# Reshaping a nanobody interface with ribonuclease VapC

The target, ribonuclease VapC: MERSLLDTDVYSEILRSKNPKIVERSDIYRAQFDRFTLSTVTVVELVSGLQRLQRNARIEALLDALDAEEVLPIDLDSATIAGRIHGDLVRTGRTIGHADPMIAAVAIRYALTLVTGNTQHFQRIVDLGYPLRLDDWRS

The starting nanobody: QLQLVESGGGLVQAGGSLRLSCTASGSTYLMGWFRQGPGKEREFVAVITISSGSTAYVDSVKGRFTISRDNAKNTLYLQMNSLKSEDTAVYYCAASPLDPRDTKFYWGKGTRVTVSS

Modelled complex:
């Protein structure tokens, strides 16, 4: 397997242990690389979802689990790449939030394969010529 | 407790081949090989899942090593071809038990592989 950045939906599915294909691939990945790699954008999305429901104990459990993982920040280089991606998508008539361009930018910045179930969404970034590699653990 | 017994290590010349075996005392979910070279940390070599047969390898052994299993014998194999001096290590079998209530990762005692020039 390639060293990979997990998007928010994939990491959520691992935590829930509901999809046996995702769980199996995650177990193989962890056997090889020891830690999952996530972006701080994923942390914002997960904490936001739990905070909306006022699940404070779940937020603390999440942060404890993340201590064992690799969590990559949005640095200036990643933010610049994210801004270029977002601007290109807006220019070509594709309305998109900021989260997907930021996650893709972290994957590009750190030369990681982005693991997502939404490959169609991220393929648009590949089609613009960005060096983004994609994988889907559902198949 | 899950017990793992490795065999098949030995001395081989560079370019040669060896096949390692590991027998598990019980049902397993995931099995793999790790190795520890002289003065180095233990490193991942290869893994296989028992249910699907899905595999992963460290890049340095891709195309040279093949992990496989015989479920009837509860035995894991590592076929090592085109051996290099940097493959010299103690090779450890590792496994996760099938029983989900046992979350430990179990280790064999290791088998030594020496690759001479």
């Amino acid at each position: 397997m390639e060293r990979s950045l997990l998007d928010t939906d994939v990491y959520s599915e691992i935590l829930r242990s509901k999809n046996p294909k995702i769980v199996e691939r995650s177990d193989i990945y962890r056997a090889q690389f020891d830690r999952f790699t996530l972006s701080t954008v994923t942390v914002v999305e997960l904490v936001s979802g739990l905070q909306r429901l006022q699940r404070n104990a779940r937020i603390e459990a999440l942060l404890d689990a993340l201590d064992a993982e690799e969590v990559l920040p949005i640095d200036l280089d990643s933010a610049t790449i994210a801004g270029r991606i977002h601007g290109d998508l807006v220019r070509t008539g594709r309305t998109i939030g900021h989260a997907d361009p930021m996650i893709a930018a972290v994957a590009i910045r750190y030369a990681l394969t982005l693991v997502t179930g939404n490959t169609q969404h991220f393929q648009r970034i590949v089609d613009l010529g960005y060096p983004l590699r994609l994988d889907d653990w559902r198949s | 407790q899950l017990q793992l017994v490795e065999s098949g290590g030995g001395l081989v010349q560079a370019g040669g081949s060896l096949r390692l075996s590991c027998t598990a005392s019980g049902s397993t979910y995931l099995m793999g090989w790790f190795r520890q070279g002289p003065g180095k940390e233990r490193e991942f070599v290869a893994v296989i899942t028992i249910s699907s047969g899905s595999t992963a390898y460290v890049d340095s052994v891709k195309g040279r090593f093949t992990i496989s299993r015989d479920n009837a014998k509860n035995t894991l194999y590592l076929q090592m071809n085109s051996l290099k001096s940097e493959d010299t290590a103690v090779y450890y079998c590792a496994a996760s038990p099938l029983d989900p209530r046992d979350t430990k990762f179990y280790w064999g005692k290791g088998t030594r592989v020496t690759v001479s020039s």

The site was mainly a helical stretch of VapC, where acidic Glu24 and Asp27 lay beside nonpolar Ile28 and Ala31, with Val23, Gln32 and the loop residue Met1 nearby. The nanobody's Thr49, Ser52 and Ser54 hydrogen-bonded to Glu24, its Tyr29 and Leu30 met Asp27, and its Phe44 rested against Ala31 and Gln32.

Every structure and every shift in binding described here came from computation, not experiment. Each design was made by mutating the best nanobody so far, the incumbent, and was compared with it. Residues are numbered sequentially along each chain, not by an antibody scheme.

## Tyrosine in place of Thr49, histidine in place of Ser52

With tyrosine in place of Thr49 and histidine in place of Ser52, the nanobody was predicted to bind worse. Both original hydroxyls had bonded to VapC's Glu24, and Thr49 had also leaned on Ile28. The design had no reliable pose. Two rings may have crowded this corner, though their effects could not be separated.

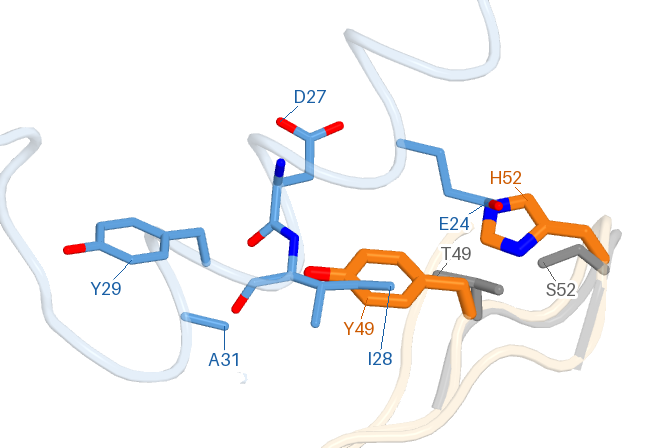
Tyr49 and His52 (orange) are overlaid on the earlier pose with the old side chains (gray), near VapC's Glu24, Asp27 and Ile28 (blue). In every panel, a dashed line is a polar contact in that particular model; the text counts only contacts that most of the models share.

## Glycine in place of Leu30

Glycine in place of Leu30 decreased predicted affinity. Leucine had rested against the target's Asp27, whereas the mutant's placement was uncertain. Glycine removes the side chain and loosens the backbone, and either could have mattered.

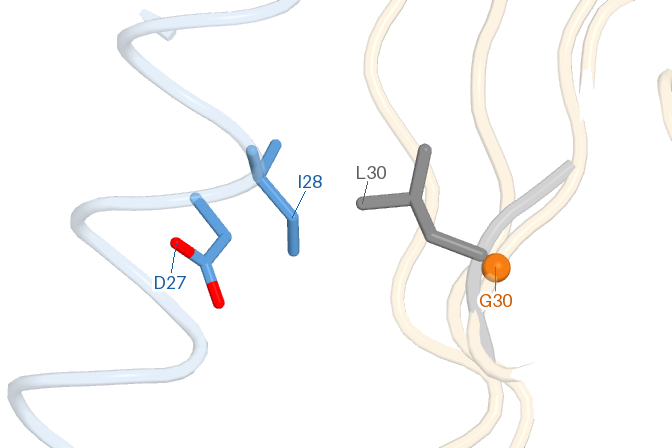
Gly30 is superimposed on the earlier pose beside VapC's Asp27 and Ile28.

## Glutamate in place of Val47

A design with glutamate in place of Val47 was predicted to bind worse. Valine had just grazed VapC's Ile28 and Ala31. No dependable pose emerged for glutamate, but a charge beside these nonpolar residues would probably give up water without gaining a partner.

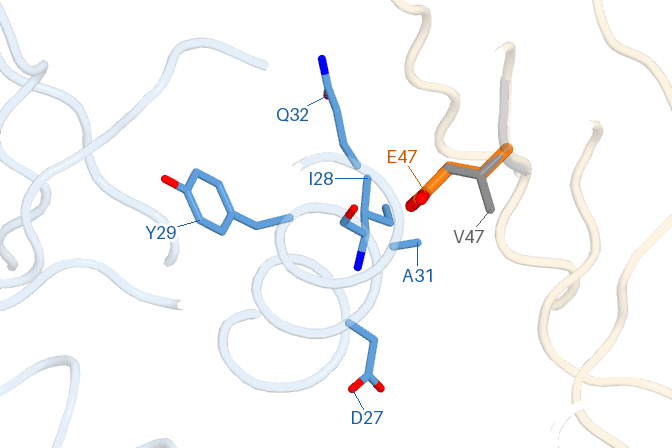
Glu47 is overlaid on the earlier pose near VapC's Ile28, Ala31 and Gln32.

## Leucine in place of Tyr29, tyrosine in place of Ser54

Predicted affinity fell with leucine in place of Tyr29 and tyrosine in place of Ser54. The original residues had hydrogen-bonded to the target's Asp27 and Glu24, respectively. Leucine's side chain cannot form such a bond, and tyrosine holds its hydroxyl much farther out than serine. The new pose was unresolved, and either mutation could have been responsible.

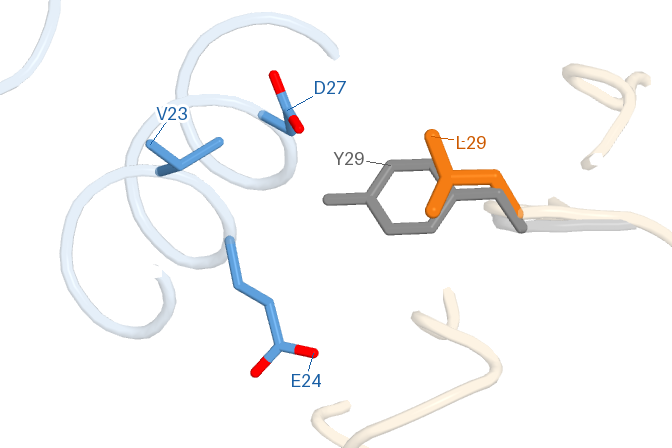
Leu29 is laid onto the earlier pose beside VapC's Val23, Glu24 and Asp27.

## Tyrosine in place of Ala56

Putting tyrosine in place of Ala56 weakened predicted binding. Alanine had sat in faint contact with VapC's Met1, Ile28 and Gln32. Such light contact need not mean spare room: the ring may have been too large, although there was no trustworthy pose to confirm this.

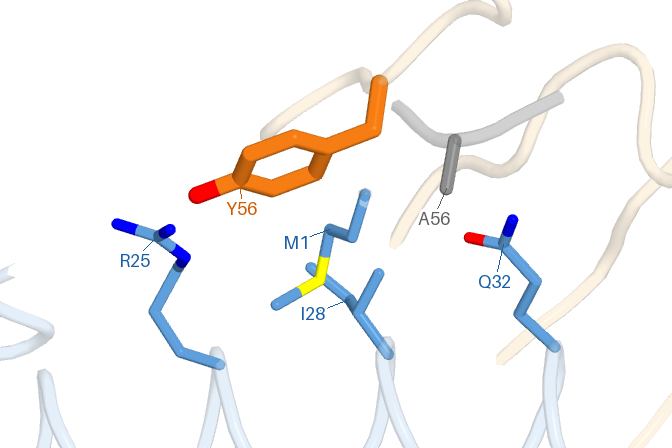
Tyrosine in place of Ala56 is shown with VapC's Met1, Ile28 and Gln32.

## Lysine in place of Tyr29

With lysine in place of Tyr29, the design was predicted to bind far better. Tyrosine's hydrogen bond and packing with the target's Asp27 gave way to a salt bridge. A flexible, positively charged side chain plausibly suited this acidic part of the helix. This design became the incumbent.

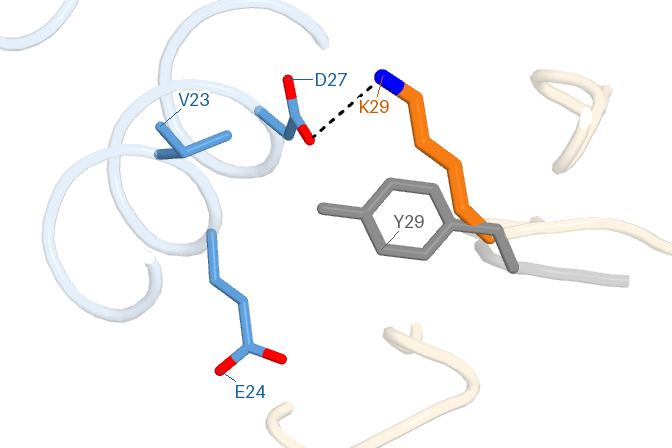
Lysine in place of Tyr29 appears beside VapC's Val23, Glu24 and Asp27.

## Phenylalanine in place of Leu30

Phenylalanine in place of Leu30 sharply decreased predicted affinity. In the incumbent, leucine lay against VapC's Asp27, Ile28 and Ala31; the mutant could not be placed reliably. Together with the glycine result, this suggested that leucine's size and shape mattered as well as its hydrophobicity.

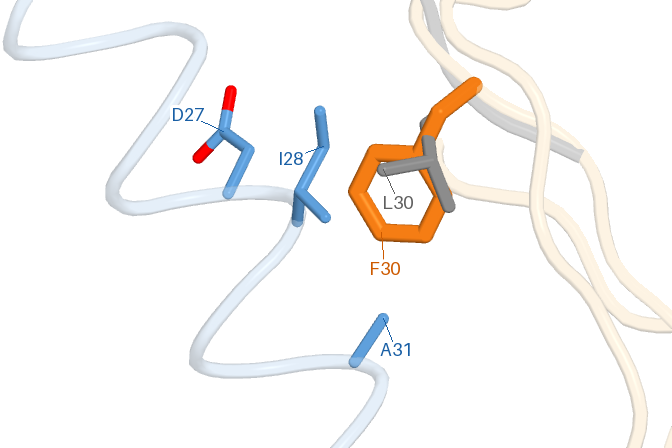
Phe30 is overlaid on the earlier pose with VapC's Asp27, Ile28 and Ala31.

## Threonine in place of Ala56

The design carrying threonine in place of Ala56 was predicted to bind far worse. Threonine pressed against the target's Ile28, which alanine had only brushed, and the nanobody's Val47 settled there too. Meanwhile, its Phe44 lost contact with VapC's Ala31. Extra bulk may have shifted the interface, gaining local packing at a greater cost elsewhere.

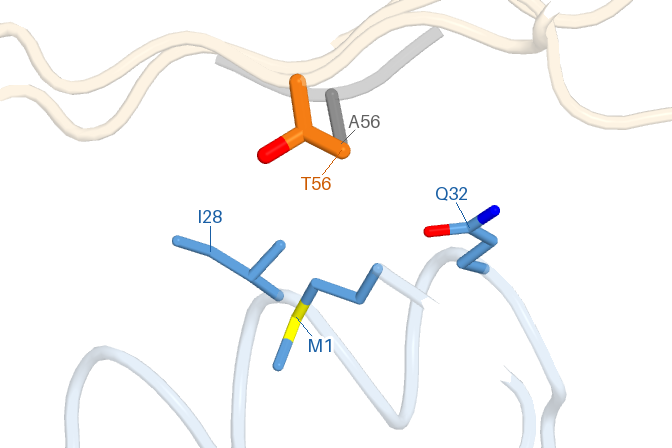
Threonine in place of Ala56 is drawn with VapC's Met1, Ile28 and Gln32.

## Aspartate in place of Ser52

Predicted affinity dropped steeply with aspartate in place of Ser52. Serine had hydrogen-bonded to VapC's Glu24. The new arrangement was uncertain, but exchanging a hydroxyl donor for a carboxylate probably removed that bond and brought two negative charges together.

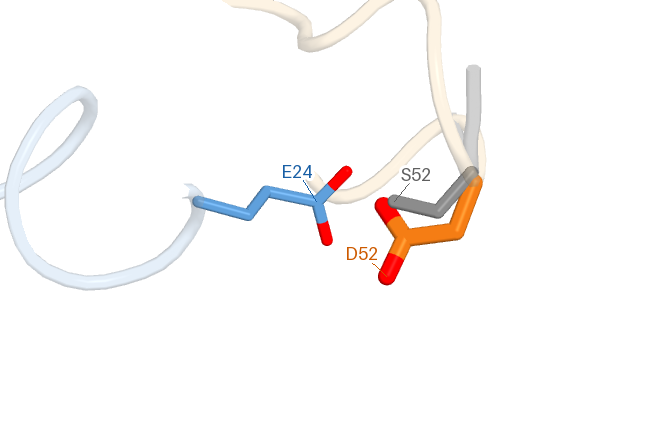
Asp52 is superimposed on the earlier pose next to VapC's Glu24.

## Threonine in place of Lys29

Threonine in place of Lys29 made predicted binding much worse. The mutation removed the charge that had paired with the target's Asp27, and no convincing pose remained. Threonine was probably too short to reach a partner that both lysine and tyrosine had engaged.

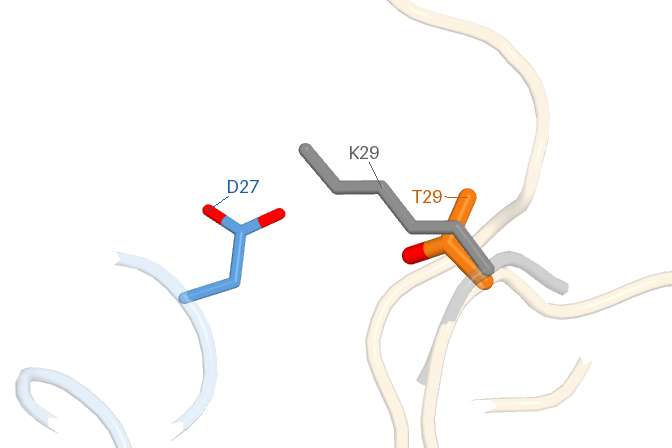
Threonine in place of Lys29 is shown with VapC's Asp27.

## Arginine in place of Lys29, phenylalanine in place of Val47

Combining arginine in place of Lys29 with phenylalanine in place of Val47 greatly decreased predicted affinity. Lysine had formed the salt bridge to VapC's Asp27, while valine had skimmed Ile28 and Ala31. Arginine keeps the charge but changes its geometry, and phenylalanine adds bulk. The new contacts were uncertain, and neither mutation was tested alone.

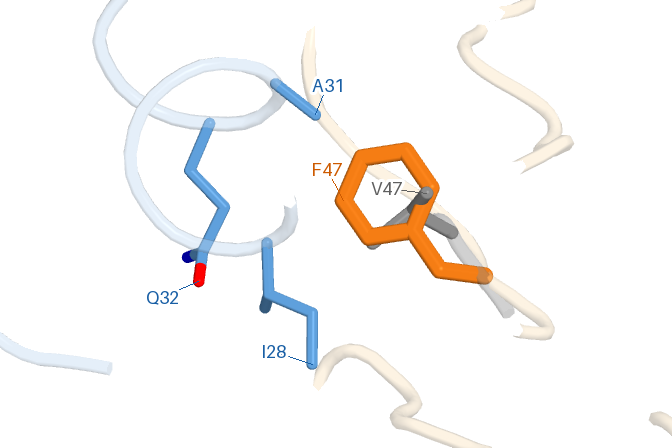
Phenylalanine in place of Val47 appears with VapC's Ile28, Ala31 and Gln32.

## Tryptophan in place of Val47, histidine in place of Ser51

With tryptophan in place of Val47 and histidine in place of Ser51, the nanobody was predicted to bind far worse. In the incumbent, Ser51 hydrogen-bonded to the target's Glu24, and Val47 lightly touched Ile28 and Ala31. Crowding by tryptophan or loss of the serine bond could explain the result, but no reliable pose distinguished them.

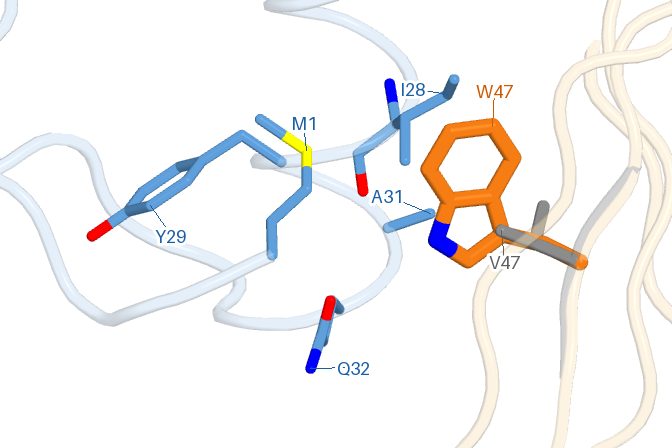
Trp47 is laid onto the earlier pose near VapC's Met1, Ile28, Ala31 and Gln32.

## Alanine in place of Leu30, valine in place of Thr49

Alanine in place of Leu30, together with valine in place of Thr49, brought a large decrease in predicted affinity. Leucine had covered VapC's Asp27, Ile28 and Ala31, a span too wide for alanine. Valine kept threonine's branched shape but lacked the hydroxyl that had bonded to Glu24. The pose was doubtful, and the loss could not be assigned to one mutation.

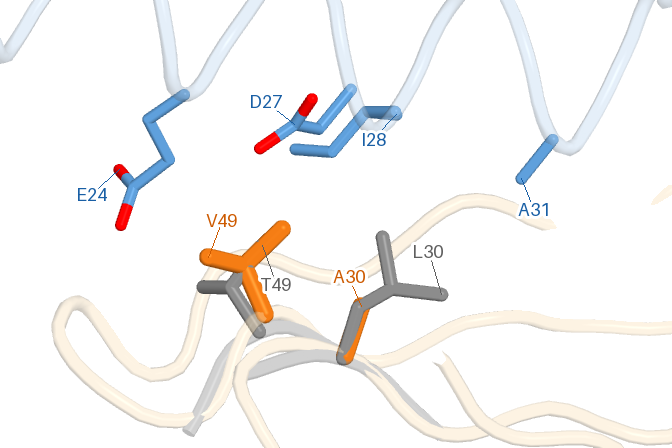
Ala30 and Val49 are overlaid on the earlier pose with VapC's Glu24, Asp27, Ile28 and Ala31.

## Alanine in place of Thr49

Alanine in place of Thr49 increased predicted affinity. It still nestled against the target's Glu24 and Ile28, but the hydrogen bonds to Glu24 from nanobody positions 49 and 51 both disappeared. These contacts did not explain the gain; perhaps a smaller side chain fitted more comfortably. This design, carrying Lys29 and Ala49, became the incumbent.

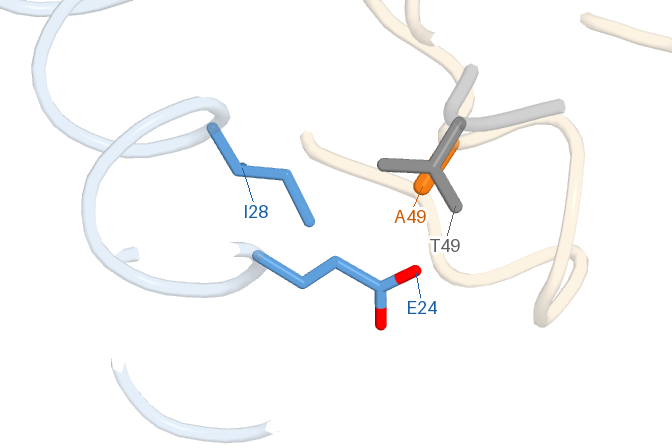
Alanine in place of Thr49 is drawn beside VapC's Glu24 and Ile28.

## Arginine in place of Thr103

Predicted affinity was essentially unchanged by arginine in place of Thr103. Neither residue kept a stable contact with VapC, so the added charge apparently found no partner. The nanobody's Val47 gained packing against the target's Ile28 without evident benefit, and the incumbent stayed.

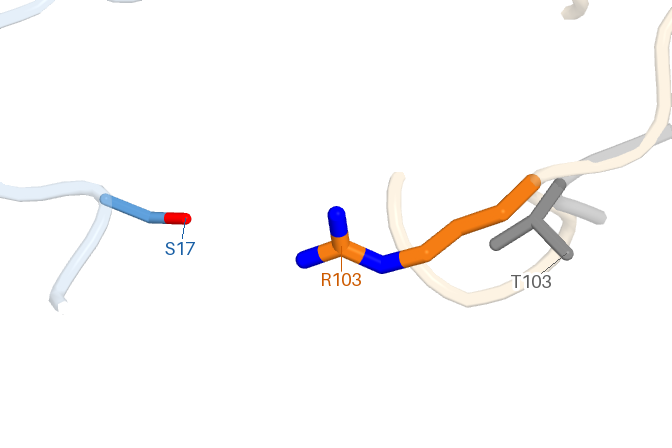
Arginine in place of Thr103 is shown with VapC's Ser17.

## Tyrosine in place of Lys29, arginine in place of Thr103

A design with tyrosine in place of Lys29 and arginine in place of Thr103 was predicted to bind better. Tyr29 traded the salt bridge for a hydrogen bond and packing with VapC's Asp27, which Arg103 now grazed. The nanobody's Phe105 gained contact with the target's Ala31, while Ala49 lost its packing against Ile28.

Arginine alone had made little difference, and tyrosine had earlier trailed lysine, so the preference at position 29 appeared to depend on Ala49, Arg103 or both. The two mutations passed together into the new incumbent.

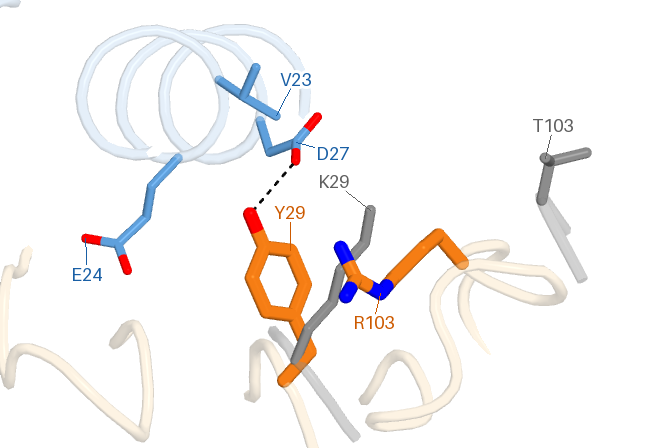
The new Tyr29 and Arg103 appear with VapC's Val23, Glu24 and Asp27.

## Alanine in place of Val47

With alanine in place of Val47, predicted affinity decreased. Valine had by now settled against VapC's Ala31, whereas alanine made no lasting contact. The nanobody's Ala56 gained packing with the target's Met1, apparently too little to compensate.

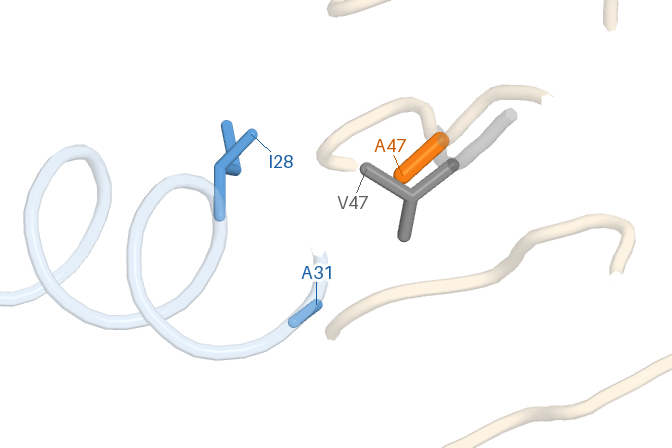
Alanine in place of Val47 is drawn with VapC's Ile28 and Ala31.

## Tyrosine in place of Ala56, glycine in place of Leu98

Tyrosine in place of Ala56 and glycine in place of Leu98 gave a design predicted to bind far worse. Tyrosine lay against VapC's Met1 and Ile28, which alanine had hardly touched, and position 98 had no consistent target contact before or after. The contacts left the loss unexplained, though bulk at 56 had been unfavorable before, and glycine might have loosened its loop.

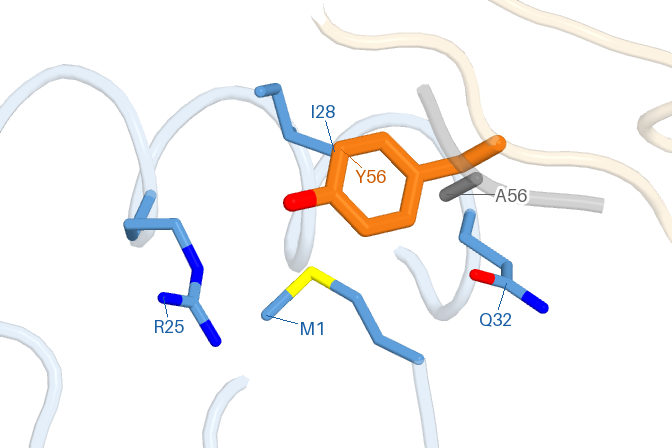
Tyrosine in place of Ala56 appears beside VapC's Met1, Arg25, Ile28 and Gln32.

## The best design and what VapC favored

The best design overall carried alanine in place of Thr49 and arginine in place of Thr103, with position 29 back at tyrosine. It was predicted to bind far better than the start, and its interface was modelled with confidence.

Its sequence: QLQLVESGGGLVQAGGSLRLSCTASGSTYLMGWFRQGPGKEREFVAVIAISSGSTAYVDSVKGRFTISRDNAKNTLYLQMNSLKSEDTAVYYCAASPLDPRDRKFYWGKGTRVTVSS

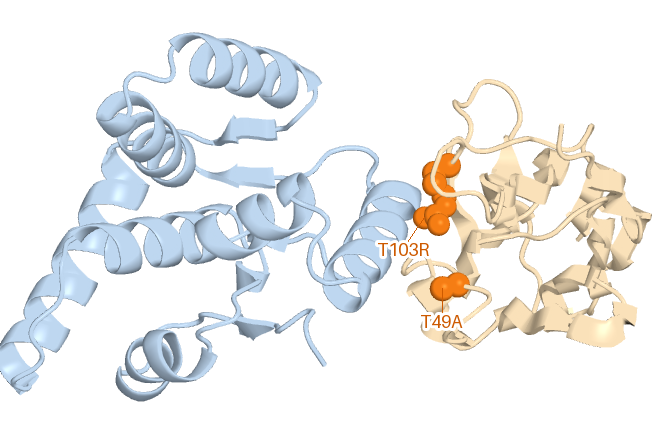
The final complex shows VapC in pale blue and the nanobody in pale orange, with side chains that differ from the start as orange spheres.

At VapC's acidic residues, the predictions favored hydrogen-bond donors of suitable reach. Asp27 was best served by a long side chain at nanobody position 29: lysine initially, or tyrosine alongside Ala49 and Arg103. Leucine at 30 supplied the neighboring packing. Glu24 was met by a small hydroxyl at 52 and a compact alanine at 49.

Farther along the helix, the favored design offered nonpolar surface. Its Phe44, Val47 and Phe105 gathered around VapC's Ala31, while Gln32 met Phe44 and formed a backbone hydrogen bond with the nanobody's Tyr57. Of these nanobody positions only 47 was varied, and valine remained the preferred residue.

The predictions argued against acidic residues at 47 or 52, glycine or phenylalanine at 30, threonine at 29, shrinking Val47 and enlarging Ala56. Rings at 47, 49, 51, 52 and 54 also fared poorly, though only paired mutations tested them. Overall, a well-matched side-chain size appeared to matter more to predicted affinity than added contacts.